# Side-chain edits in a minibinder against aminoglycoside acetyltransferase

The target was an aminoglycoside acetyltransferase from the Terrabacteria group.

Target sequence: MDIRRAQPDDFPYLKPMLLDMGFVDHPAALETRFAHFCADPFHHLFVALRAEERLGYAAVHDYGPHLRSGDRHRTAKLDDLYTRPDARRQGVGRALMRGVEAWAQTAPVRYVFWYANQREAGPAYRAMGYAAQPSGQEGYDFFEIDLGNPDLRLPHALRGS

Starting binder: MMSKEEFLELLSEAYSGFNEFISENKDSLSADEMYALKSQFDEFIFELRIAHRDGKLPYRRRI

A model of the two together, with the target as the first chain:
């Protein structure tokens, strides 16, 4: 299974996935927005492939640097992690998160964070080895990768295992 | 410095205020606008977590 950056020609395959995620405003403009996100320096889209079959995607939003402090606390949010229903429980989500982690290790970010519902996506993140933390919001856990903290950097070393 | 318990109370109050704002304005906001507001709010909350971890949040006091 291969993980790479999404490209505009992935859109026909990812469009059903984006619609299944929901909350799509102006769906007639979705293709144009997708192409802009593929090129945007602060949005990072990853696609999971098996041969030519697209199995899922991840979307990351890098909040960018501060002029005076630079990248000291440079932070990104994992906005989406999606696996096609017929490709679930095949390690697609784990492979996508490995891609996000590999990107974060070469990017100027210190943190990647996200929230997950405790009864739905949360168990999957815990099974991947990420630590659930209190979010301050009932029913949700907070999750993060902190590249400056070994206990939160990479929940399990998949390389050389 | 702010305790873990006081910090979690602060986060709960912040989410309650944000959620009330969204609820009161949901009929006038598009999904894109709500996403943008949530994205900025989540970043703000994460900055508070950093400040708390670094011992930079004082405990609450009355003025």
């Amino acid at each position: 299974m291969d993980i790479r950056r999404a490209q505009p020609d992935d859109f026909p395959y990812l469009k059903p996935m984006l619609l299944d995620m929901g909350f799509v405003d102006h769906p007639a403009a979705l293709e144009t927005r997708f192409a802009h996100f593929c090129a945007d320096p602060f949005h990072h889209l990853f696609v999971a492939l098996r041969a030519e079959e697209r199995l899922g995607y991840a979307a990351v939003h890098d909040y960018g640097p501060h002029l005076r402090s630079g990248d000291r606390h440079r932070t990104a949010k994992l906005d989406d992690l999606y696996t096609r229903p017929d490709a679930r429980r095949q390690g697609v989500g784990r492979a996508l998160m490995r891609g996000v982690e590999a990107w974060a290790q070469t990017a100027p970010v210190r943190y990647v964070f996200w929230y997950a519902n405790q009864r739905e996506a949360g168990p999957a993140y815990r099974a991947m080895g990420y630590a659930a933390q209190p979010s301050g919001q009932e029913g949700y856990d907070f999750f993060e990768i902190d590249l400056g903290n070994p206990d939160l950097r990479l929940p399990h070393a998949l390389r050389g295992s | 410095m702010m305790s873990k318990e006081e910090f979690l109370e602060l986060l709960s109050e912040a989410y309650s205020g944000f959620n009330e704002f969204i609820s009161e304005n949901k009929d006038s906001l598009s999904a894109d606008e709500m996403y943008a507001l949530k994205s900025q709010f989540d970043e703000f909350i994460f900055e508070l977590r950093i400040a708390h971890r670094d011992g930079k949040l004082p405990y609450r006091r009355r003025i």

Every structure and binding outcome described here was computed rather than measured.

## 1. Mutant R49K

In the starting design, the initial reference, binder Arg49 on helix 2 hydrogen-bonded to the backbone of target Pro134 and lay against Phe142. R49K was a large predicted loss for binding. The mutant could not be placed reliably on the target. Since lysine keeps the charge, arginine's reach or flat guanidinium group probably mattered.

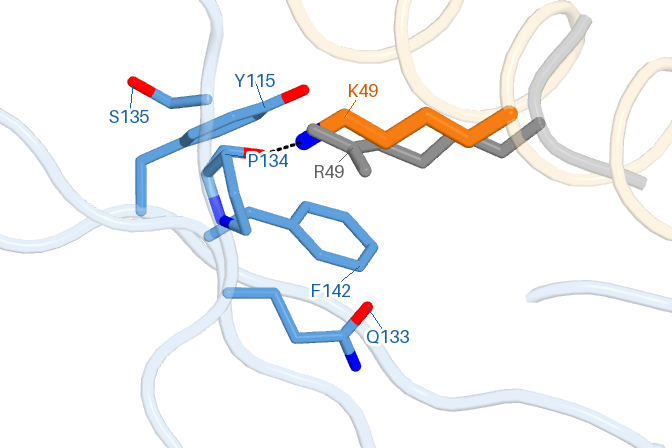
R49K near target Pro134 and Phe142, with the old side chain gray, the new one orange and target residues blue. Throughout, dashed lines are the polar contacts of just the one model drawn; the text goes by what most predictions agree on, which may be fewer bonds.

## 2. Mutant L11R, D42P, R53V

Binder Leu11, on helix 1, grazed target Ser135 and Gly136. On helix 2, Asp42 and Arg53 formed salt bridges with target Lys77 and Glu144, respectively, and Asp42 also met target Phe113. Against the reference, the mutant was predicted to be far worse. No dependable binding mode emerged, perhaps because both bridging side chains were removed and proline disrupts helices.

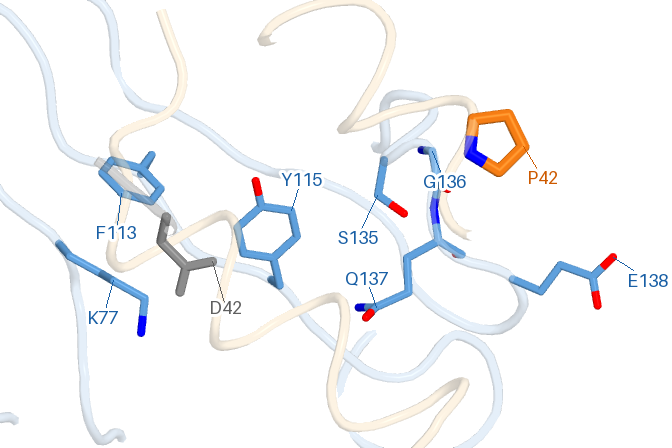
D42P overlaid on the earlier pose, near target Lys77 and Phe113.

## 3. Mutant D32Y

Binder Asp32, on helix 2, sat near the like charge of target Asp25. D32Y was predicted to make a much poorer binder. Its placement was uncertain, suggesting that an aromatic ring cost more here than any relief of repulsion returned.

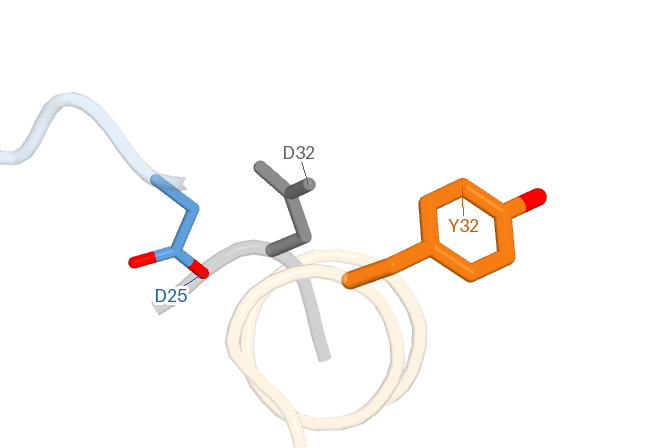
D32Y overlaid on the earlier pose, beside target Asp25.

## 4. Mutant S39N

Binder Ser39, on helix 2, hydrogen-bonded to target His61 and Tyr63. The computed outcome of S39N was a less stable complex. No reliable arrangement was found; asparagine, although polar, may be too large for the hydroxyl's site.

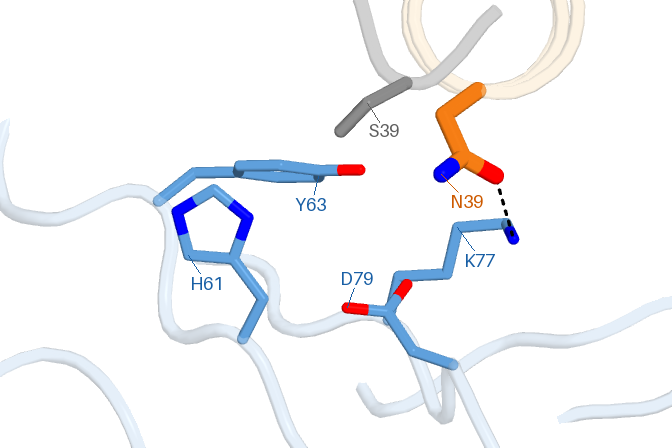
S39N near target His61 and Tyr63.

## 5. Mutant Y15F

Binder Tyr15, on helix 1, rested against target Tyr115 and Gln137 and hydrogen-bonded to the former. Were the binder to take on Y15F, the expected result would be improved binding. Phenylalanine kept the packing without the hydrogen bond, so the hydroxyl may not have repaid the cost of shedding water. This mutant became the reference.

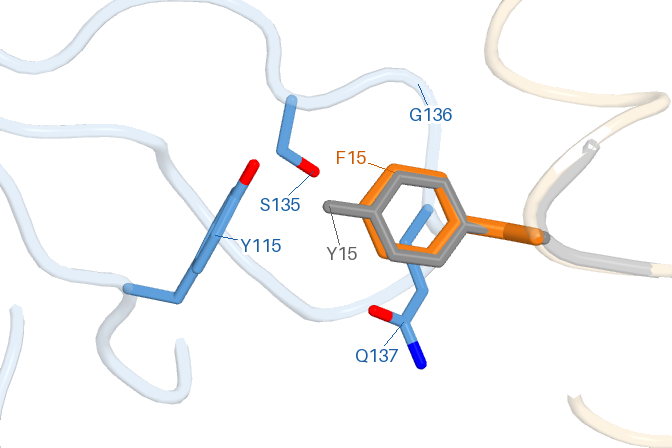
Y15F near target Tyr115 and Gln137.

## 6. Mutant E43Y

Binder Glu43, on helix 2, lay against target Tyr63. E43Y was a large predicted gain for binding. Tyrosine retained that contact and reached target Thr75, although binder Ile50 lost its packing with target His73. An aromatic ring probably covered this uncharged patch better than a carboxylate. The edit was carried forward.

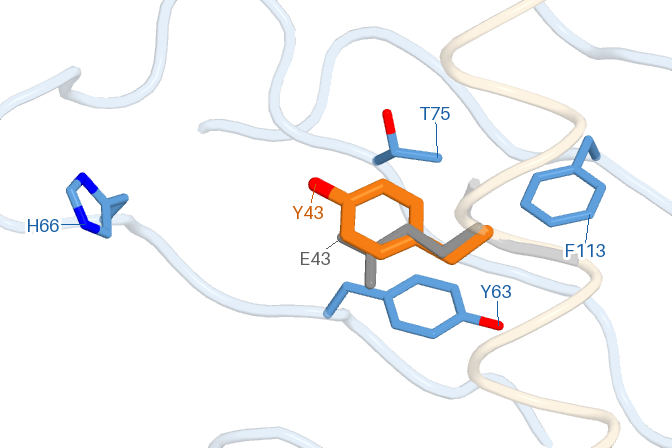
E43Y near target Tyr63 and Thr75.

## 7. Mutant F15T, Q40F, F46S

Binder Phe15 contacted target Tyr115 and Gln137. On helix 2, Gln40 skimmed target Tyr63, and Phe46 nestled among target Thr75, Tyr111, Phe113 and Phe142. The mutant's predicted binding fell far below the reference. It had no trustworthy pose, plausibly through lost aromatic packing, though no edit was isolated.

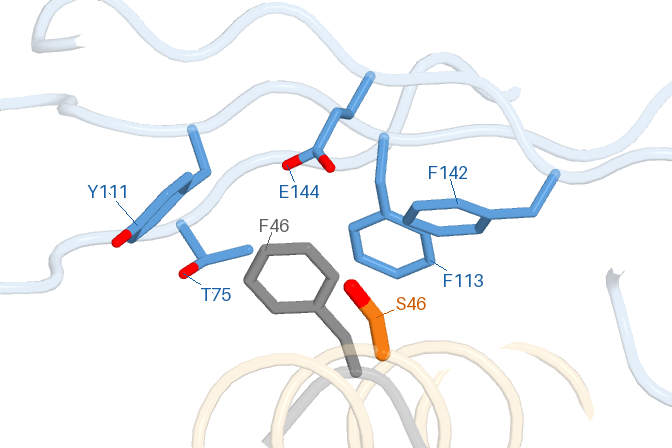
F46S overlaid on the earlier pose, among target Tyr111, Phe113 and Phe142.

## 8. Mutant A36K, E47Q, D54E

On binder helix 2, Ala36 and Asp54 had no persistent target contact, while Glu47 brushed target His73 and Thr75. The prediction marked this mutant as a better binder.

Lys36 and Gln47 added no contacts, but Glu54 formed a salt bridge with target Arg72 and a hydrogen bond with His73. Binder Ile50 regained target His73, and near target Asp25, binder Asp32 gained a backbone hydrogen bond as Ala31 loosened. Glutamate's extra reach may have helped, but the gain belonged to the edits jointly, and all three entered the reference.

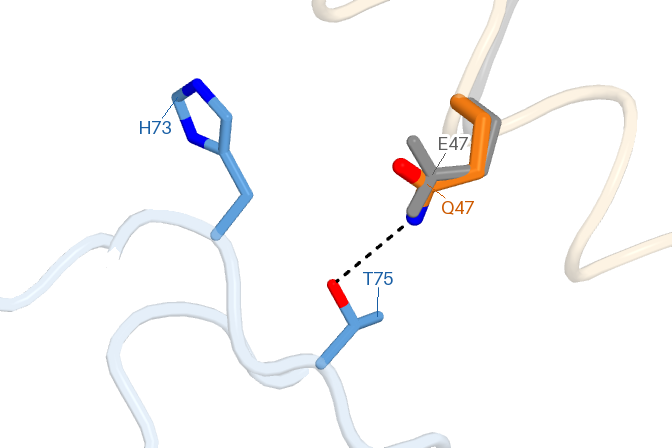
E47Q near target His73 and Thr75.

## 9. Mutant K38R, I50V, R53F

On binder helix 2, Lys38 grazed target Gln137, Ile50 lay against target His73 and Tyr111, and Arg53 paired with target Glu144. Together the edits destabilized the modelled complex. Arg38 and Val50 preserved their predecessors' contacts and binder Phe15 gained target Gly136, but Phe53 found no lasting partner. The lost salt bridge was the likeliest cause.

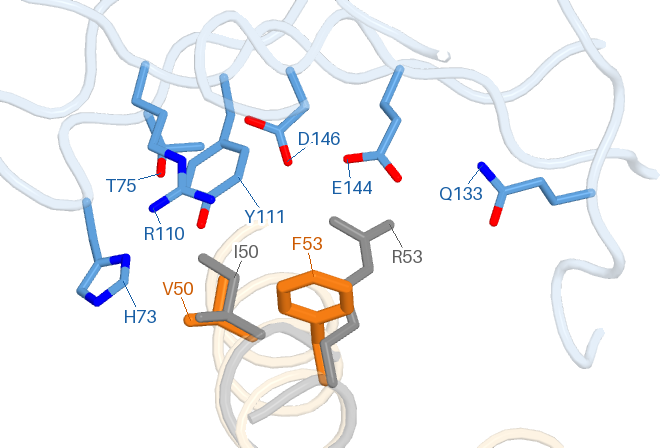
I50V and R53F near target His73, Tyr111 and Glu144.

## 10. Mutant L8Y, A31N, R49F

Binder Leu8, on helix 1, rested on target Pro134. On helix 2, Ala31 brushed target Asp25, and Arg49 engaged target Pro134 and Phe142. With these edits, the binder would be expected to bind far more weakly.

Tyr8 added a hydrogen bond to the target Pro134 backbone, Asn31 packed against target Asp25, and Phe49 met target Ser135 and Phe142. However, arginine's hydrogen bond disappeared, as did those from binder Asp32 and Tyr35 to target Asp25 and Asp79. New contacts, here and elsewhere, apparently could not compensate.

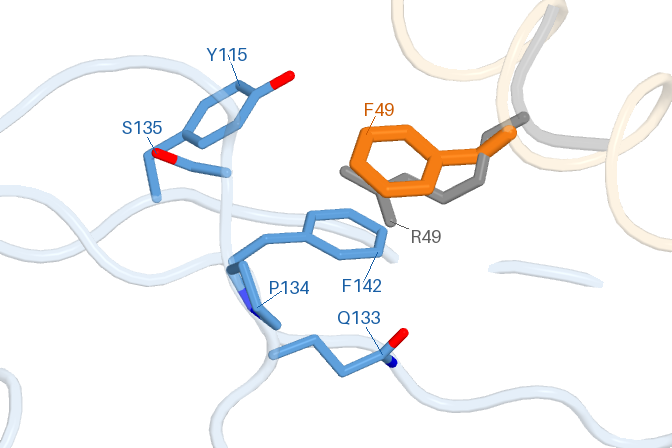
R49F near target Pro134, Ser135 and Phe142.

## 11. Mutant L8Y, Y35S, Y43I

Binder Leu8 touched target Pro134. On helix 2, Tyr35 hydrogen-bonded to target Asp79, and Tyr43 covered target Tyr63 and Thr75. The combination was a large computed loss for binding. Tyr8 and Ile43 kept the same partners, but Ser35 fell out of contact, and binder Ser39 lost its bond to target His61. Serine at 35 was probably too short to replace tyrosine.

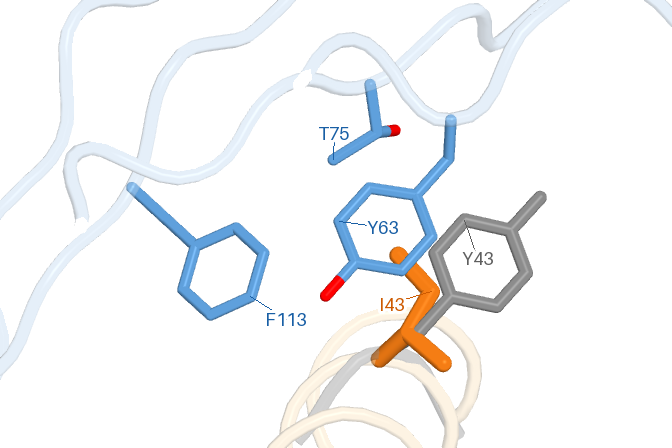
Y43I near target Tyr63 and Thr75.

## 12. Mutant A31Y

Binder Ala31, early in helix 2, made only glancing contact with target Asp25. Relative to the reference, A31Y was predicted to be far worse. The complex was poorly defined, suggesting, as with D32Y, that this end of the helix accommodated rings badly.

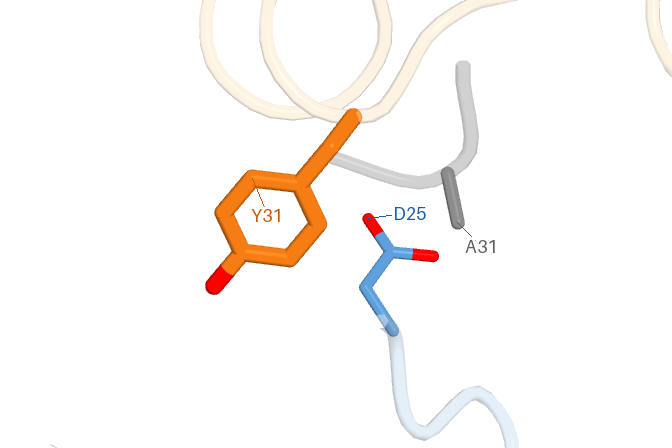
A31Y overlaid on the earlier pose, beside target Asp25.

## 13. Mutant L8S, S39L, I50N

In the binder, Leu8 met target Pro134, Ser39 bonded to target His61 and Tyr63, and Ile50 contacted target His73 and Tyr111. The mutant was modelled as a much weaker binder. Ser8 disengaged, Asn50 only grazed target Tyr111, and Leu39 traded side-chain hydrogen bonds for packing. Binder Asp32 and Glu54 also lost hydrogen bonds. Each edit plausibly mismatched the polarity of its site.

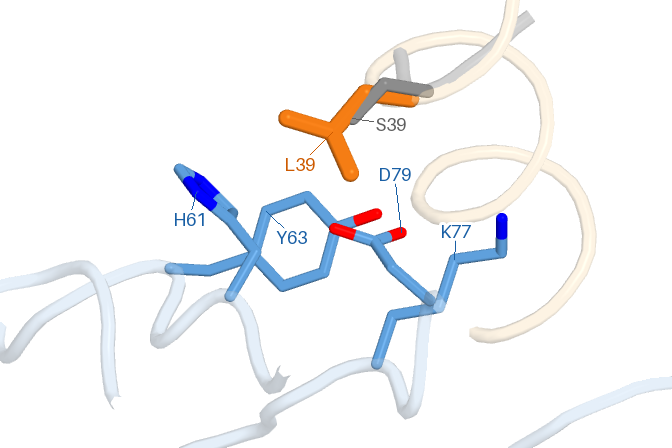
S39L near target His61 and Tyr63.

## 14. Mutant I45V

Binder Ile45, on helix 2, lightly touched target Tyr115. I45V left the predicted stability of the complex essentially unchanged. Valine made the same marginal contact, so the extra carbon seemed dispensable. Binder Asp32 lost its backbone bond to target Asp25, and the edit was not retained.

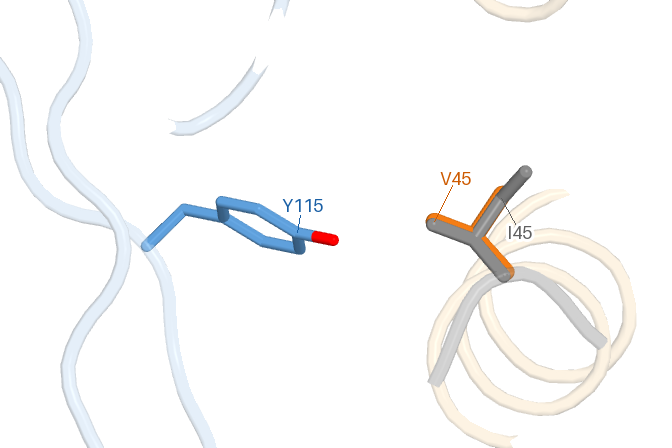
I45V beside target Tyr115.

## 15. Mutant M34Q

Binder Met34, on helix 2, had no consistent target partner. Were the binder to adopt M34Q, little change in binding would be expected. Glutamine likewise stayed clear of the target, which probably explained the tolerance despite some contact shifts elsewhere. The reference was kept.

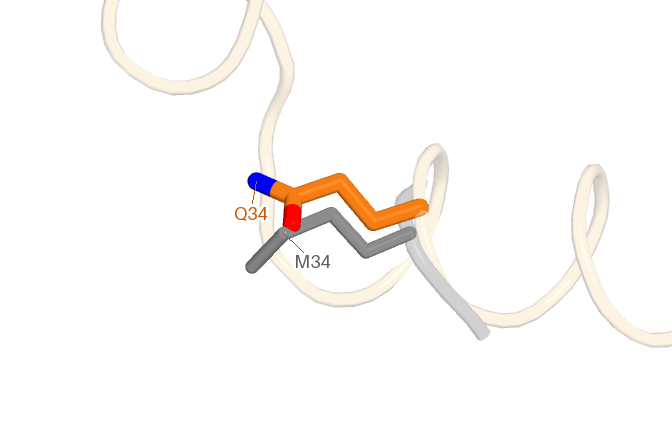
M34Q, with no target residue close enough to be drawn.

## 16. Mutant E54H

Binder Glu54 paired with target Arg72 and hydrogen-bonded to His73. E54H was roughly binding-neutral in the prediction. Histidine merely skimmed target His73 and Tyr111, and binder Ile50 lost its packing with His73. The contacts did not explain this tolerance, which cautioned against crediting the salt bridge for mutant 8. Glu54 remained in the reference.

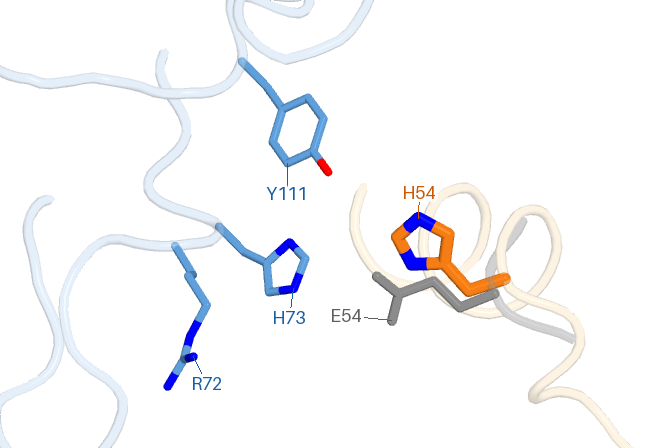
E54H near target Arg72, His73 and Tyr111.

## 17. Mutant Y43E

Y43E restored the original glutamate where binder Tyr43 lay across target Tyr63 and Thr75. Compared with the reference, computed binding was far worse. The mutant could not be positioned with confidence, supporting the inference that this patch preferred a ring to a carboxylate.

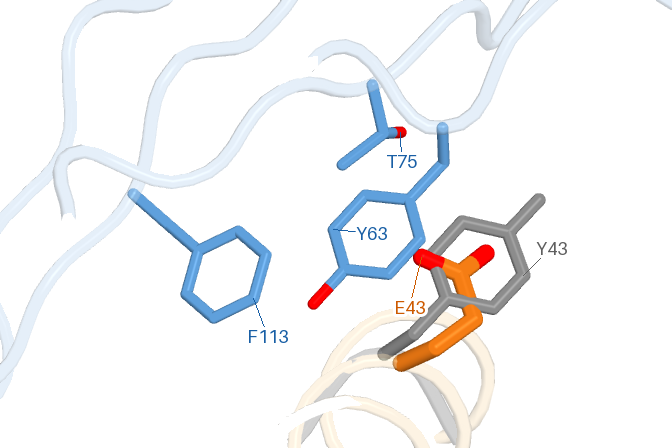
Y43E overlaid on the earlier pose, near target Tyr63 and Thr75.

## 18. Mutant D42V, R49W, R53H

Binder Asp42 and Arg53 paired with target Lys77 and Glu144, while binder Arg49 bonded to the target Pro134 backbone. The edits were predicted to yield a far poorer binder. No credible pose remained, probably reflecting the combined removal of these polar anchors.

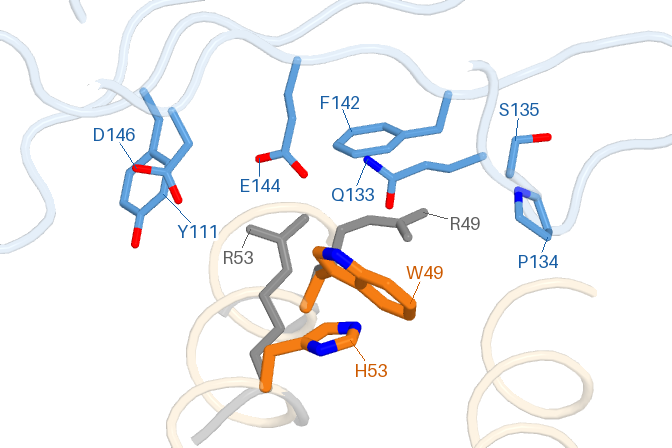
R49W and R53H overlaid on the earlier pose, near target Pro134, Phe142 and Glu144.

## The preferred design and its interface

The best design carried Y15F, A36K, E43Y, E47Q and D54E. Its interface was confidently modelled, and its predicted binding far exceeded that of the start.

Final binder: MMSKEEFLELLSEAFSGFNEFISENKDSLSADEMYKLKSQFDYFIFQLRIAHREGKLPYRRRI

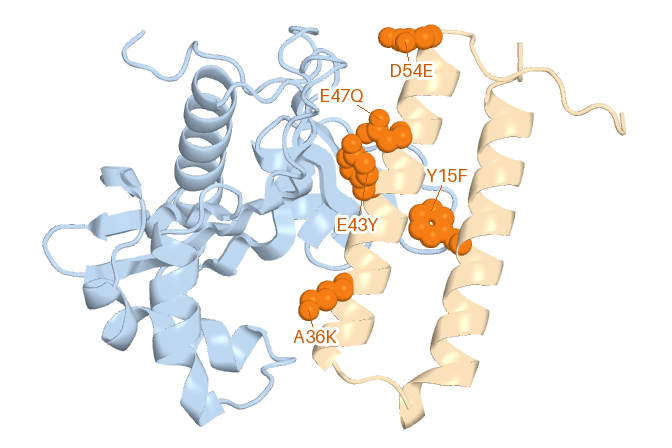
The final complex, with the target pale blue, the binder pale orange and side chains differing from the start as orange spheres.

The predictions favored a binder helix presenting aromatic and aliphatic side chains to the target's strands and adjoining loops: Tyr43 on target Tyr63 and Thr75, Phe46 among target Tyr111, Phe113 and Phe142, and Ile50 alongside. From helix 1, Leu8 covered target Pro134, and phenylalanine was preferred to tyrosine at 15.

Around this core, the favored binder had a small hydroxyl at 39, a tyrosine at 35 reaching target Asp79, and arginine at 49 for the target Pro134 backbone. An acid at 42 and a base at 53 complemented target Lys77 and Glu144. Single edits supported the preferences at 15, 39, 43 and 49, whereas the others rested on contacts and combined edits.

Binder positions 34, 45 and 54 tolerated the single edits tried. The predictions argued against bulky rings at 31 and 32, a larger side chain at 39, glutamate at 43, and replacing Arg49 even with lysine.